Engineer: The target is the brain-like fatty acid-binding protein from Ciona.

Target sequence: MAAALNGVWKIKTSENFDEYMKALGVNFALRKLGNLAKPVLTIKIEGNEVFLKSVSTARNIETKCTIGVEWDEATPDGRKCKSIMTWDGSKLVQVQKWDGKQTTVTRYLKDGNLEMDLEIDDIKAHRVYEKSE

Starting nanobody, numbered sequentially: QVQLVESGGGLVQPGGSLRLSCVDSRSSSDYVARNWYRQAPGKERELVAALFTFGSTIYADSVKGRFTISRDNAKNTVYLQMRDLKPEDTAVYYCNLESRKPNAEQPWGQGTQVTVSS

Predicted structure:
């Protein structure tokens, strides 16, 4: 189940991502760059160790964390978060907290694709990645 | 606050070229991008080009291949080289600095007029 998320995934669709970034406070040019980016995401999960790598023309981002262990995360959009990664069944749930705010990013498989739900307050965005191999 | 001064605008014939400059006299902020916007009469301000500190660029579709954004860090200056100008490029051009910091106020210049007319 955890190993099923492992792989190299390329962005296929993105819905409402601009409104999500706006709710995070991301300014206009950086949002435009984020909307145009075609990231390739590498996921490696071994036991409780999670490695995420996102590569795009915008930026290359790496995250390493341990399930259930809070870490200090500096996001590409300039937030300094207290973050935690957990399992909810087969879904990988990332919670980021900063300045009294919270966002949740949930990654899971559906029909062979990597699905990503991004939520802040009542704003919801959805991104789909397909296997790149 | 940061003060931005645009220059280089003017009247030019269709097919002509101009280079806009934007000088940032106080470069002490955590800015992620240097941007050019334009606003034509009766229209909303639109992003023309962005140059990010990590080297990426964005251009509006209407100017791709004709406009080039660049910078000279020693002079704290960002440039917009405009080639093959068209009447629809007529607008006031503004530069601004975009902060990485969420919800940060973004400094704007006062603008420089570009008029493309035969």
């Amino acid at each position: 189940m955890a190993a099923a998320l492992n792989g190299v995934w390329k962005i296929k669709t993105s819905e409402n991502f601009d409104e999500y970034m706006k709710a995070l406070g991301v300014n206009f040019a950086l949002r435009k760059l984020g909307n145009l980016a075609k990231p390739v995401l590498t996921i490696k999960i071994e036991g409780n160790e999670v490695f995420l790598k996102s590569v795009s023309t915008a930026r290359n981002i790496e995250t390493k964390c341990t399930i259930g262990v809070e870490w200090d995360e500096a996001t590409p959009d300039g937030r300094k978060c207290k973050s935690i990664m957990t399992w909810d069944g087969s879904k990988l749930v990332q919670v980021q907290k900063w300045d009294g705010k919270q966002t949740t990013v949930t990654r899971y498989l559906k029909d062979g694709n990597l699905e990503m739900d991004l939520e802040i307050d009542d704003i919801k965005a959805h991104r789909v990645y397909e296997k790149s191999e | 606050q940061v003060q931005l001064v645009e220059s280089g605008g003017g009247l030019v014939q269709p097919g002509g070229s101009l280079r806009l400059s934007c000088v940032d006299s106080r470069s002490s902020s955590d800015y992620v991008a240097r941007n050019w916007y334009r606003q034509a009469p009766g229209k909303e301000r639109e992003l023309v080009a962005a140059l990010f500190t990590f080297g990426s660029t964005i251009y509006a579709d209407s100017v791709k291949g004709r406009f080039t954004i660049s910078r000279d860090n020693a002079k704290n200056t960002v440039y917009l080289q405009m080639r093959d100008l068209k009447p629809e490029d007529t607008a006031v051009y503004y530069c601004n600095l975009e902060s990485r910091k969420p919800n940060a106020e973004q400094p704007w210049g006062q603008g420089t007029q570009v008029t493309v007319s035969s």

Analyst: Every structure and binding effect here is a computed prediction, not a measurement.

Engineer: Do S99D and P102A together sacrifice binding strength?

Analyst: Yes, predicted strength falls sharply. In the binder's CDR3, Ser99 makes a backbone hydrogen bond to target Asn27, and Pro102 rests against target Gly25. The variant has no reliable pose. Added charge or a loop loosened by losing proline could be responsible.

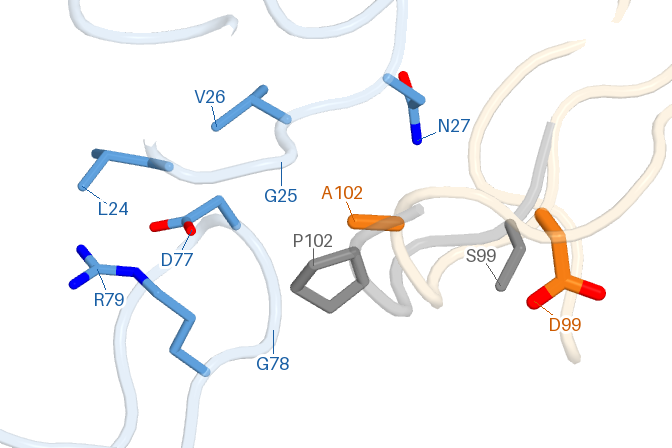
S99D and P102A near target Gly25 and Asn27, with old side chains gray, new ones orange and target residues blue. The close-ups each come from a single predicted structure, whose polar contacts are dashed; the discussion ignores those that don't recur across predictions.

Engineer: Does N103K strengthen binding?

Analyst: No, predicted binding gets much weaker. Asn103 in CDR3 pairs backbone to backbone with target Gly25. Lysine could in principle keep that bond, yet no convincing complex emerges, so the side chain seems to matter too.

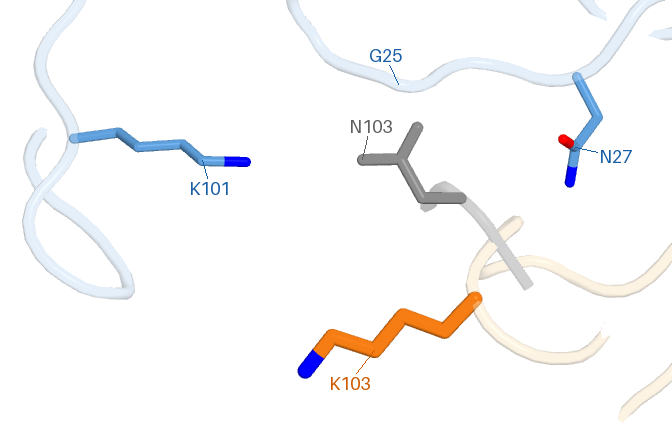
N103K overlaid on the earlier pose, near target Gly25, Asn27 and Lys101.

Engineer: What would you anticipate from E98D with P102I?

Analyst: A steep predicted decline. Glu98 in CDR3 lies against target Asn27 and Ala29 and hydrogen-bonds to the backbone of Ala29 and Leu30. The variant's placement is uncertain. Shorter aspartate may not reach that backbone, but the binder also loses Pro102, so the cause is unresolved.

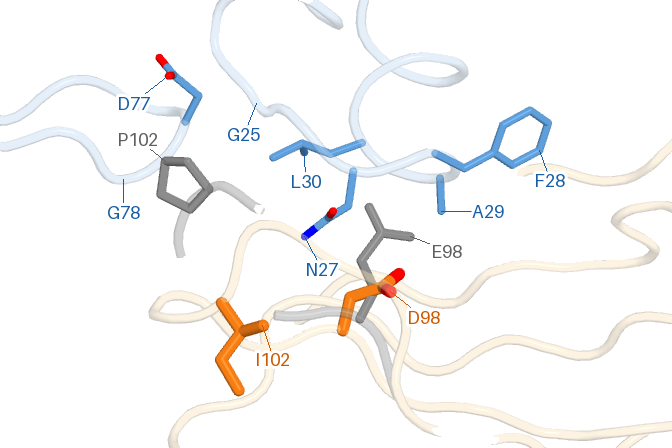
E98D and P102I overlaid on the earlier pose, near target Gly25, Ala29 and Leu30.

Engineer: Does the I58L variant bind less well than the starting design?

Analyst: No, it is predicted to bind better and becomes the best design so far. Ile58 in CDR2 touches target Lys32 and Leu33. Leucine keeps only Lys32, while the binder's framework Leu47 gains target Ala29. Moving the side chain's branch may let the neighboring surfaces settle together.

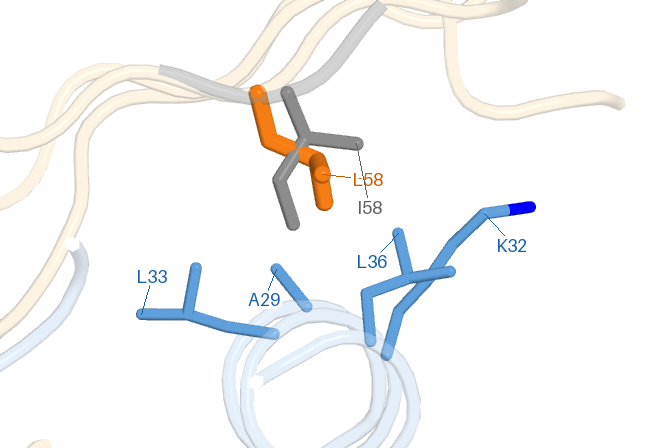
I58L beside target Ala29, Lys32 and Leu33.

Engineer: Does adding V32W and N103F cost binding strength?

Analyst: No, predicted strength improves, and both are carried forward. Val32 in CDR1 has no consistent contact, whereas tryptophan reaches target Leu30, Asp77 and Gly78. Phe103 keeps the backbone bond to target Gly25 and adds packing against Leu24 and Gly25. Binder Leu58 regains target Leu33, though binder Lys101 loses its backbone bond to target Asn27. Both rings plausibly bury more surface, but their shares can't be separated.

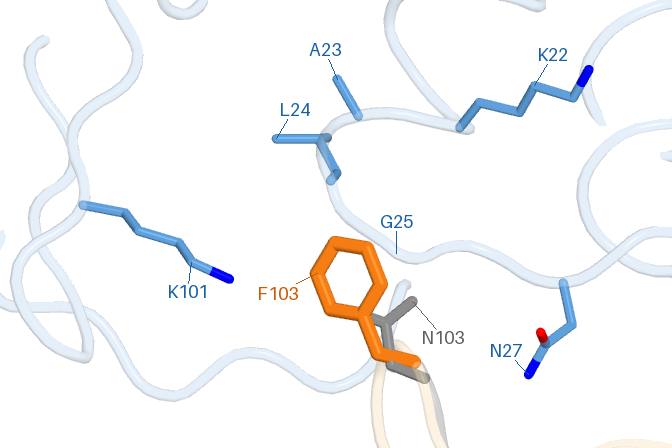
N103F near target Leu24 and Gly25.

Engineer: Do S56T and R100K strengthen binding?

Analyst: Yes, the pair strengthens predicted binding and joins the best design so far. In CDR2, Thr56 keeps serine's hydrogen bond to the backbone of target Ala58 and adds contact with Leu33, which binder Leu58 gives up. In CDR3, Arg100 grazes target Asp77 and Gly78, and lysine grazes only Asp77. Threonine's extra methyl is a plausible contributor, though it isn't tested alone.

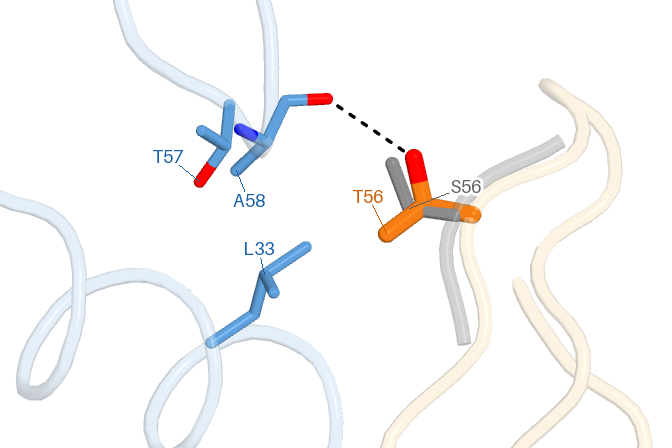
S56T beside target Leu33, Thr57 and Ala58.

Engineer: What would you expect from F52H with F54Y?

Analyst: A large predicted decline, with no dependable pose. These CDR2 phenylalanines both cover target Leu30 and Leu33, with Phe52 also on Ala29 and Phe54 on Arg59. Both replacements bring polar atoms to a mostly hydrophobic patch, where burying them is probably costly.

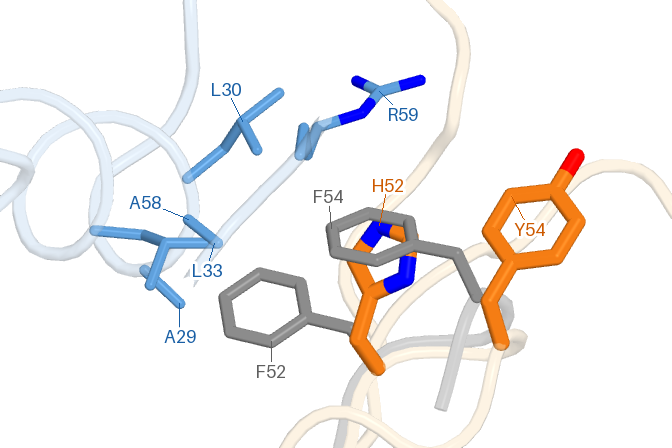
F52H and F54Y overlaid on the earlier pose, near target Leu30, Leu33 and Arg59.

Engineer: Does the variant with L58I and F103L bind less well than the best design so far?

Analyst: Yes, less well in the prediction. Binder residue 58 touches target Lys32 either way. Leu103 holds on to target Gly25 but loses Leu24. Binder Phe54 also loses target Leu30, and binder Gln106 loses its packing and hydrogen bond with target Asn27. Leucine may be too small to replace the ring, although reversing the earlier favorable I58L could also contribute.

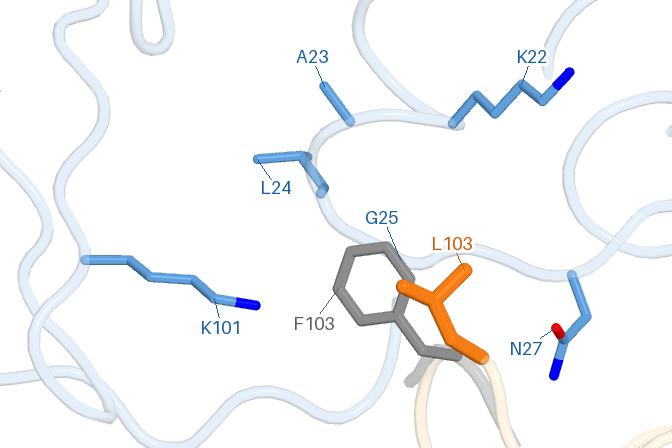
F103L near target Leu24, Gly25 and Asn27.

Engineer: Does F52V alone sacrifice binding strength?

Analyst: Yes, a great deal of predicted strength is lost. Phe52 spans target Ala29, Leu30 and Leu33, and with valine the binder finds no clear placement. Valine is hydrophobic too, so this position apparently needs the ring's size or shape as well.

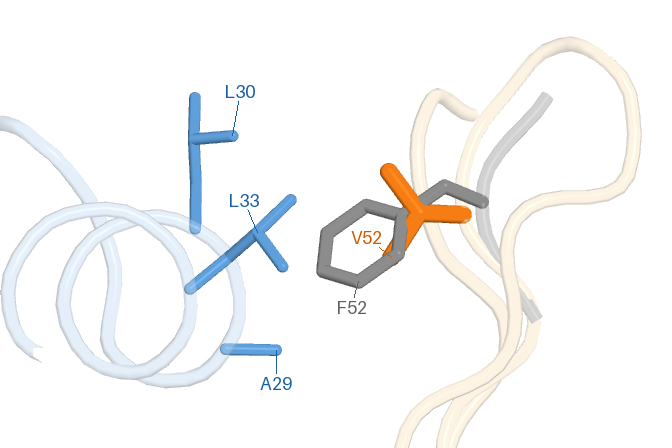
F52V overlaid on the earlier pose, near target Ala29, Leu30 and Leu33.

Engineer: Do W32K and S99Y make binding stronger?

Analyst: No, predicted binding is far weaker, and the pose is unresolved. The binder gives up Trp32's broad contact with target Leu30, Asp77 and Gly78 for a flexible, charged chain. Tyrosine also adds bulk where Ser99's backbone bonds to target Asn27. Either could be the problem.

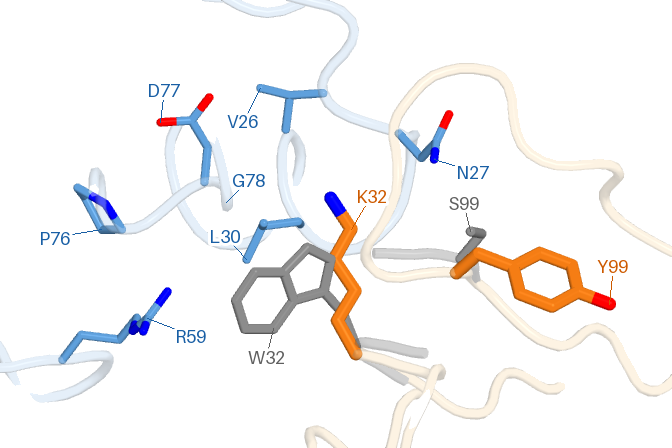
W32K and S99Y overlaid on the earlier pose, near target Asn27, Leu30, Asp77 and Gly78.

Engineer: If you tried T56L with F103N, what would you anticipate?

Analyst: A severe predicted decline, without a trustworthy pose. Leucine lacks the hydroxyl that likely bonds Thr56 to target Ala58, and asparagine removes the ring lying on target Leu24. Earlier designs do dock with Asn103, which casts suspicion on T56L without isolating it.

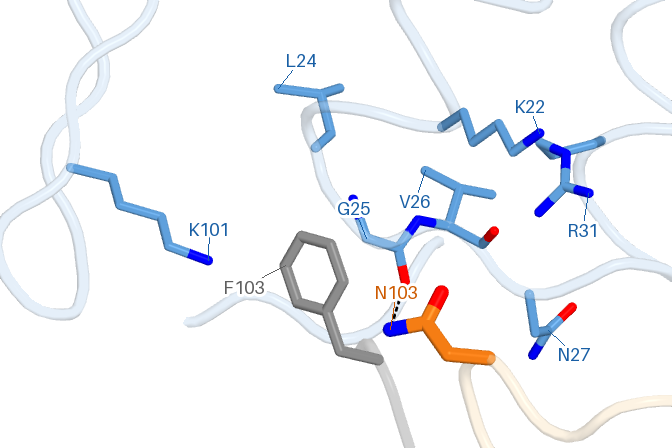
F103N near target Leu24, Gly25 and Asn27.

Engineer: Does the variant with F103I and A104I bind less well?

Analyst: Yes, much less well in the model. Ile103 loses target Leu24 and Gly25, making a backbone bond to Asn27 instead. Binder Ala104 only brushes target Asn27, Ile104 has no lasting contact, and binder Gln106 lets go of Asn27. Two side chains branching close to the backbone may distort this stretch of CDR3.

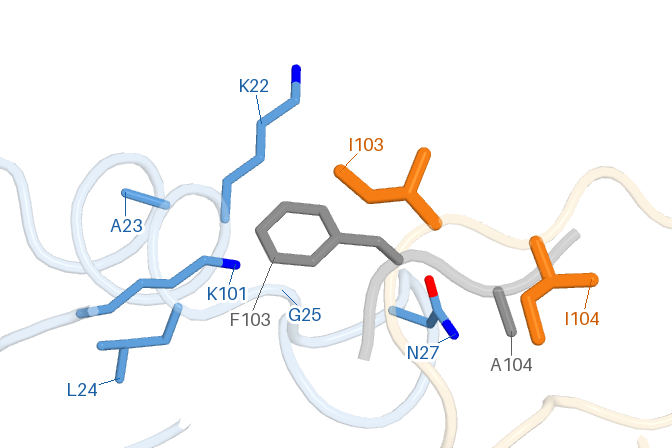
F103I and A104I near target Leu24, Gly25 and Asn27.

Engineer: Does S99K give up binding strength?

Analyst: No, predicted strength is roughly preserved, but the substitution isn't kept. Binder Ser99's backbone bond to target Asn27 fades to a light touch with lysine. Binder Gln106 also loses its bond to Asn27, while binder Leu58 regains target Leu33. These changes may offset each other, and serine seems dispensable.

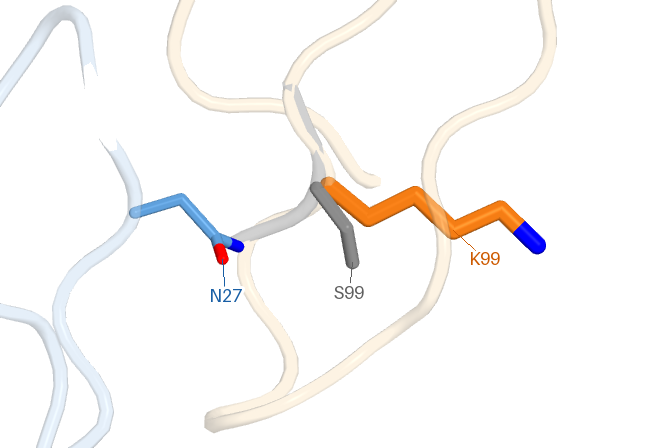
S99K beside target Asn27.

Engineer: Does K100W strengthen binding?

Analyst: No, predicted binding weakens greatly. Lys100 just grazes target Asp77, and tryptophan does little more at Asp77 and Gly78. Binder Leu58 gains target Leu33, while binder Phe54 loses target Leu30. These small shifts don't explain so large a drop, though losing a positive charge near Asp77 might matter.

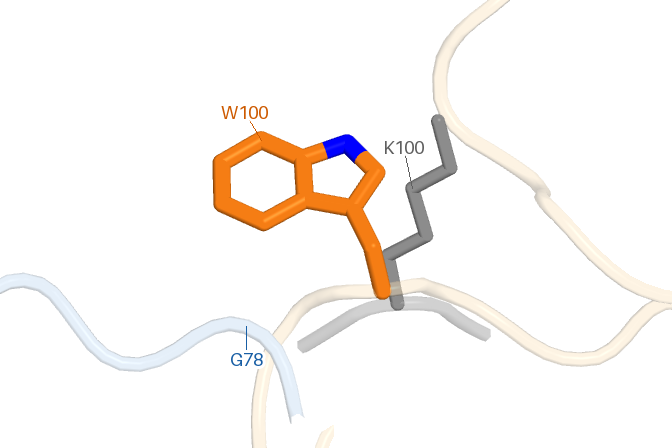
K100W beside target Gly78.

Engineer: And what would you expect from N35Y?

Analyst: A major predicted decline. Asn35 in CDR1 makes only faint contact with target Ala29, and the tyrosine variant has no credible pose. The ring may not fit where binder Phe52 and Glu98 already meet that alanine.

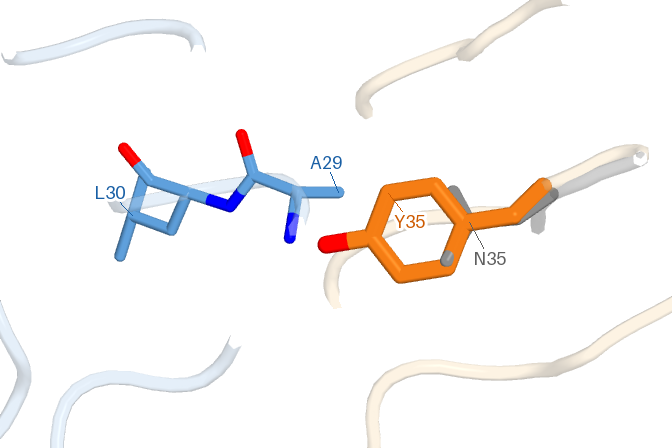
N35Y overlaid on the earlier pose, near target Ala29 and Leu30.

Engineer: Which design is best overall?

Analyst: The one carrying V32W, S56T, I58L, R100K and N103F. It is predicted to bind far better than the start, with moderate confidence in its interface.

Final sequence: QVQLVESGGGLVQPGGSLRLSCVDSRSSSDYWARNWYRQAPGKERELVAALFTFGTTLYADSVKGRFTISRDNAKNTVYLQMRDLKPEDTAVYYCNLESKKPFAEQPWGQGTQVTVSS

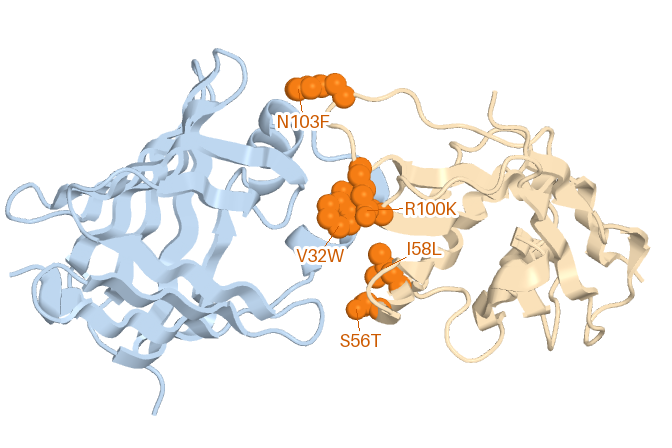
The final complex, with the target pale blue, the binder pale orange and side chains differing from the start as orange spheres.

Engineer: What does this target want from a binder?

Analyst: The predictions favor large hydrophobic side chains over the target's helical stretch from Phe28 to Leu33. The binder supplies Phe52 and Phe54 on Leu30 and Leu33, framework Tyr37 and Leu47 on Phe28, and Leu58 on Lys32. Its Trp32 and Phe103, favored as a pair, extend the coverage to target Asp77, Gly78 and Leu24.

The favored design also has polar anchors: binder Glu98 to the backbone of target Ala29 and Leu30, Thr56 to the backbone of Ala58, and Gln106 to Asn27. Binder Pro102 and the backbone of Phe103 sit against target Gly25.

In the binder, the predictions argue against shrinking Phe52, or placing lysine at 103, tyrosine at 35 or tryptophan at 100. On evidence from paired substitutions only, they also disfavor more polar rings at 52 and 54, aliphatic side chains at 103, and replacing Trp32, Thr56, Glu98 or Pro102.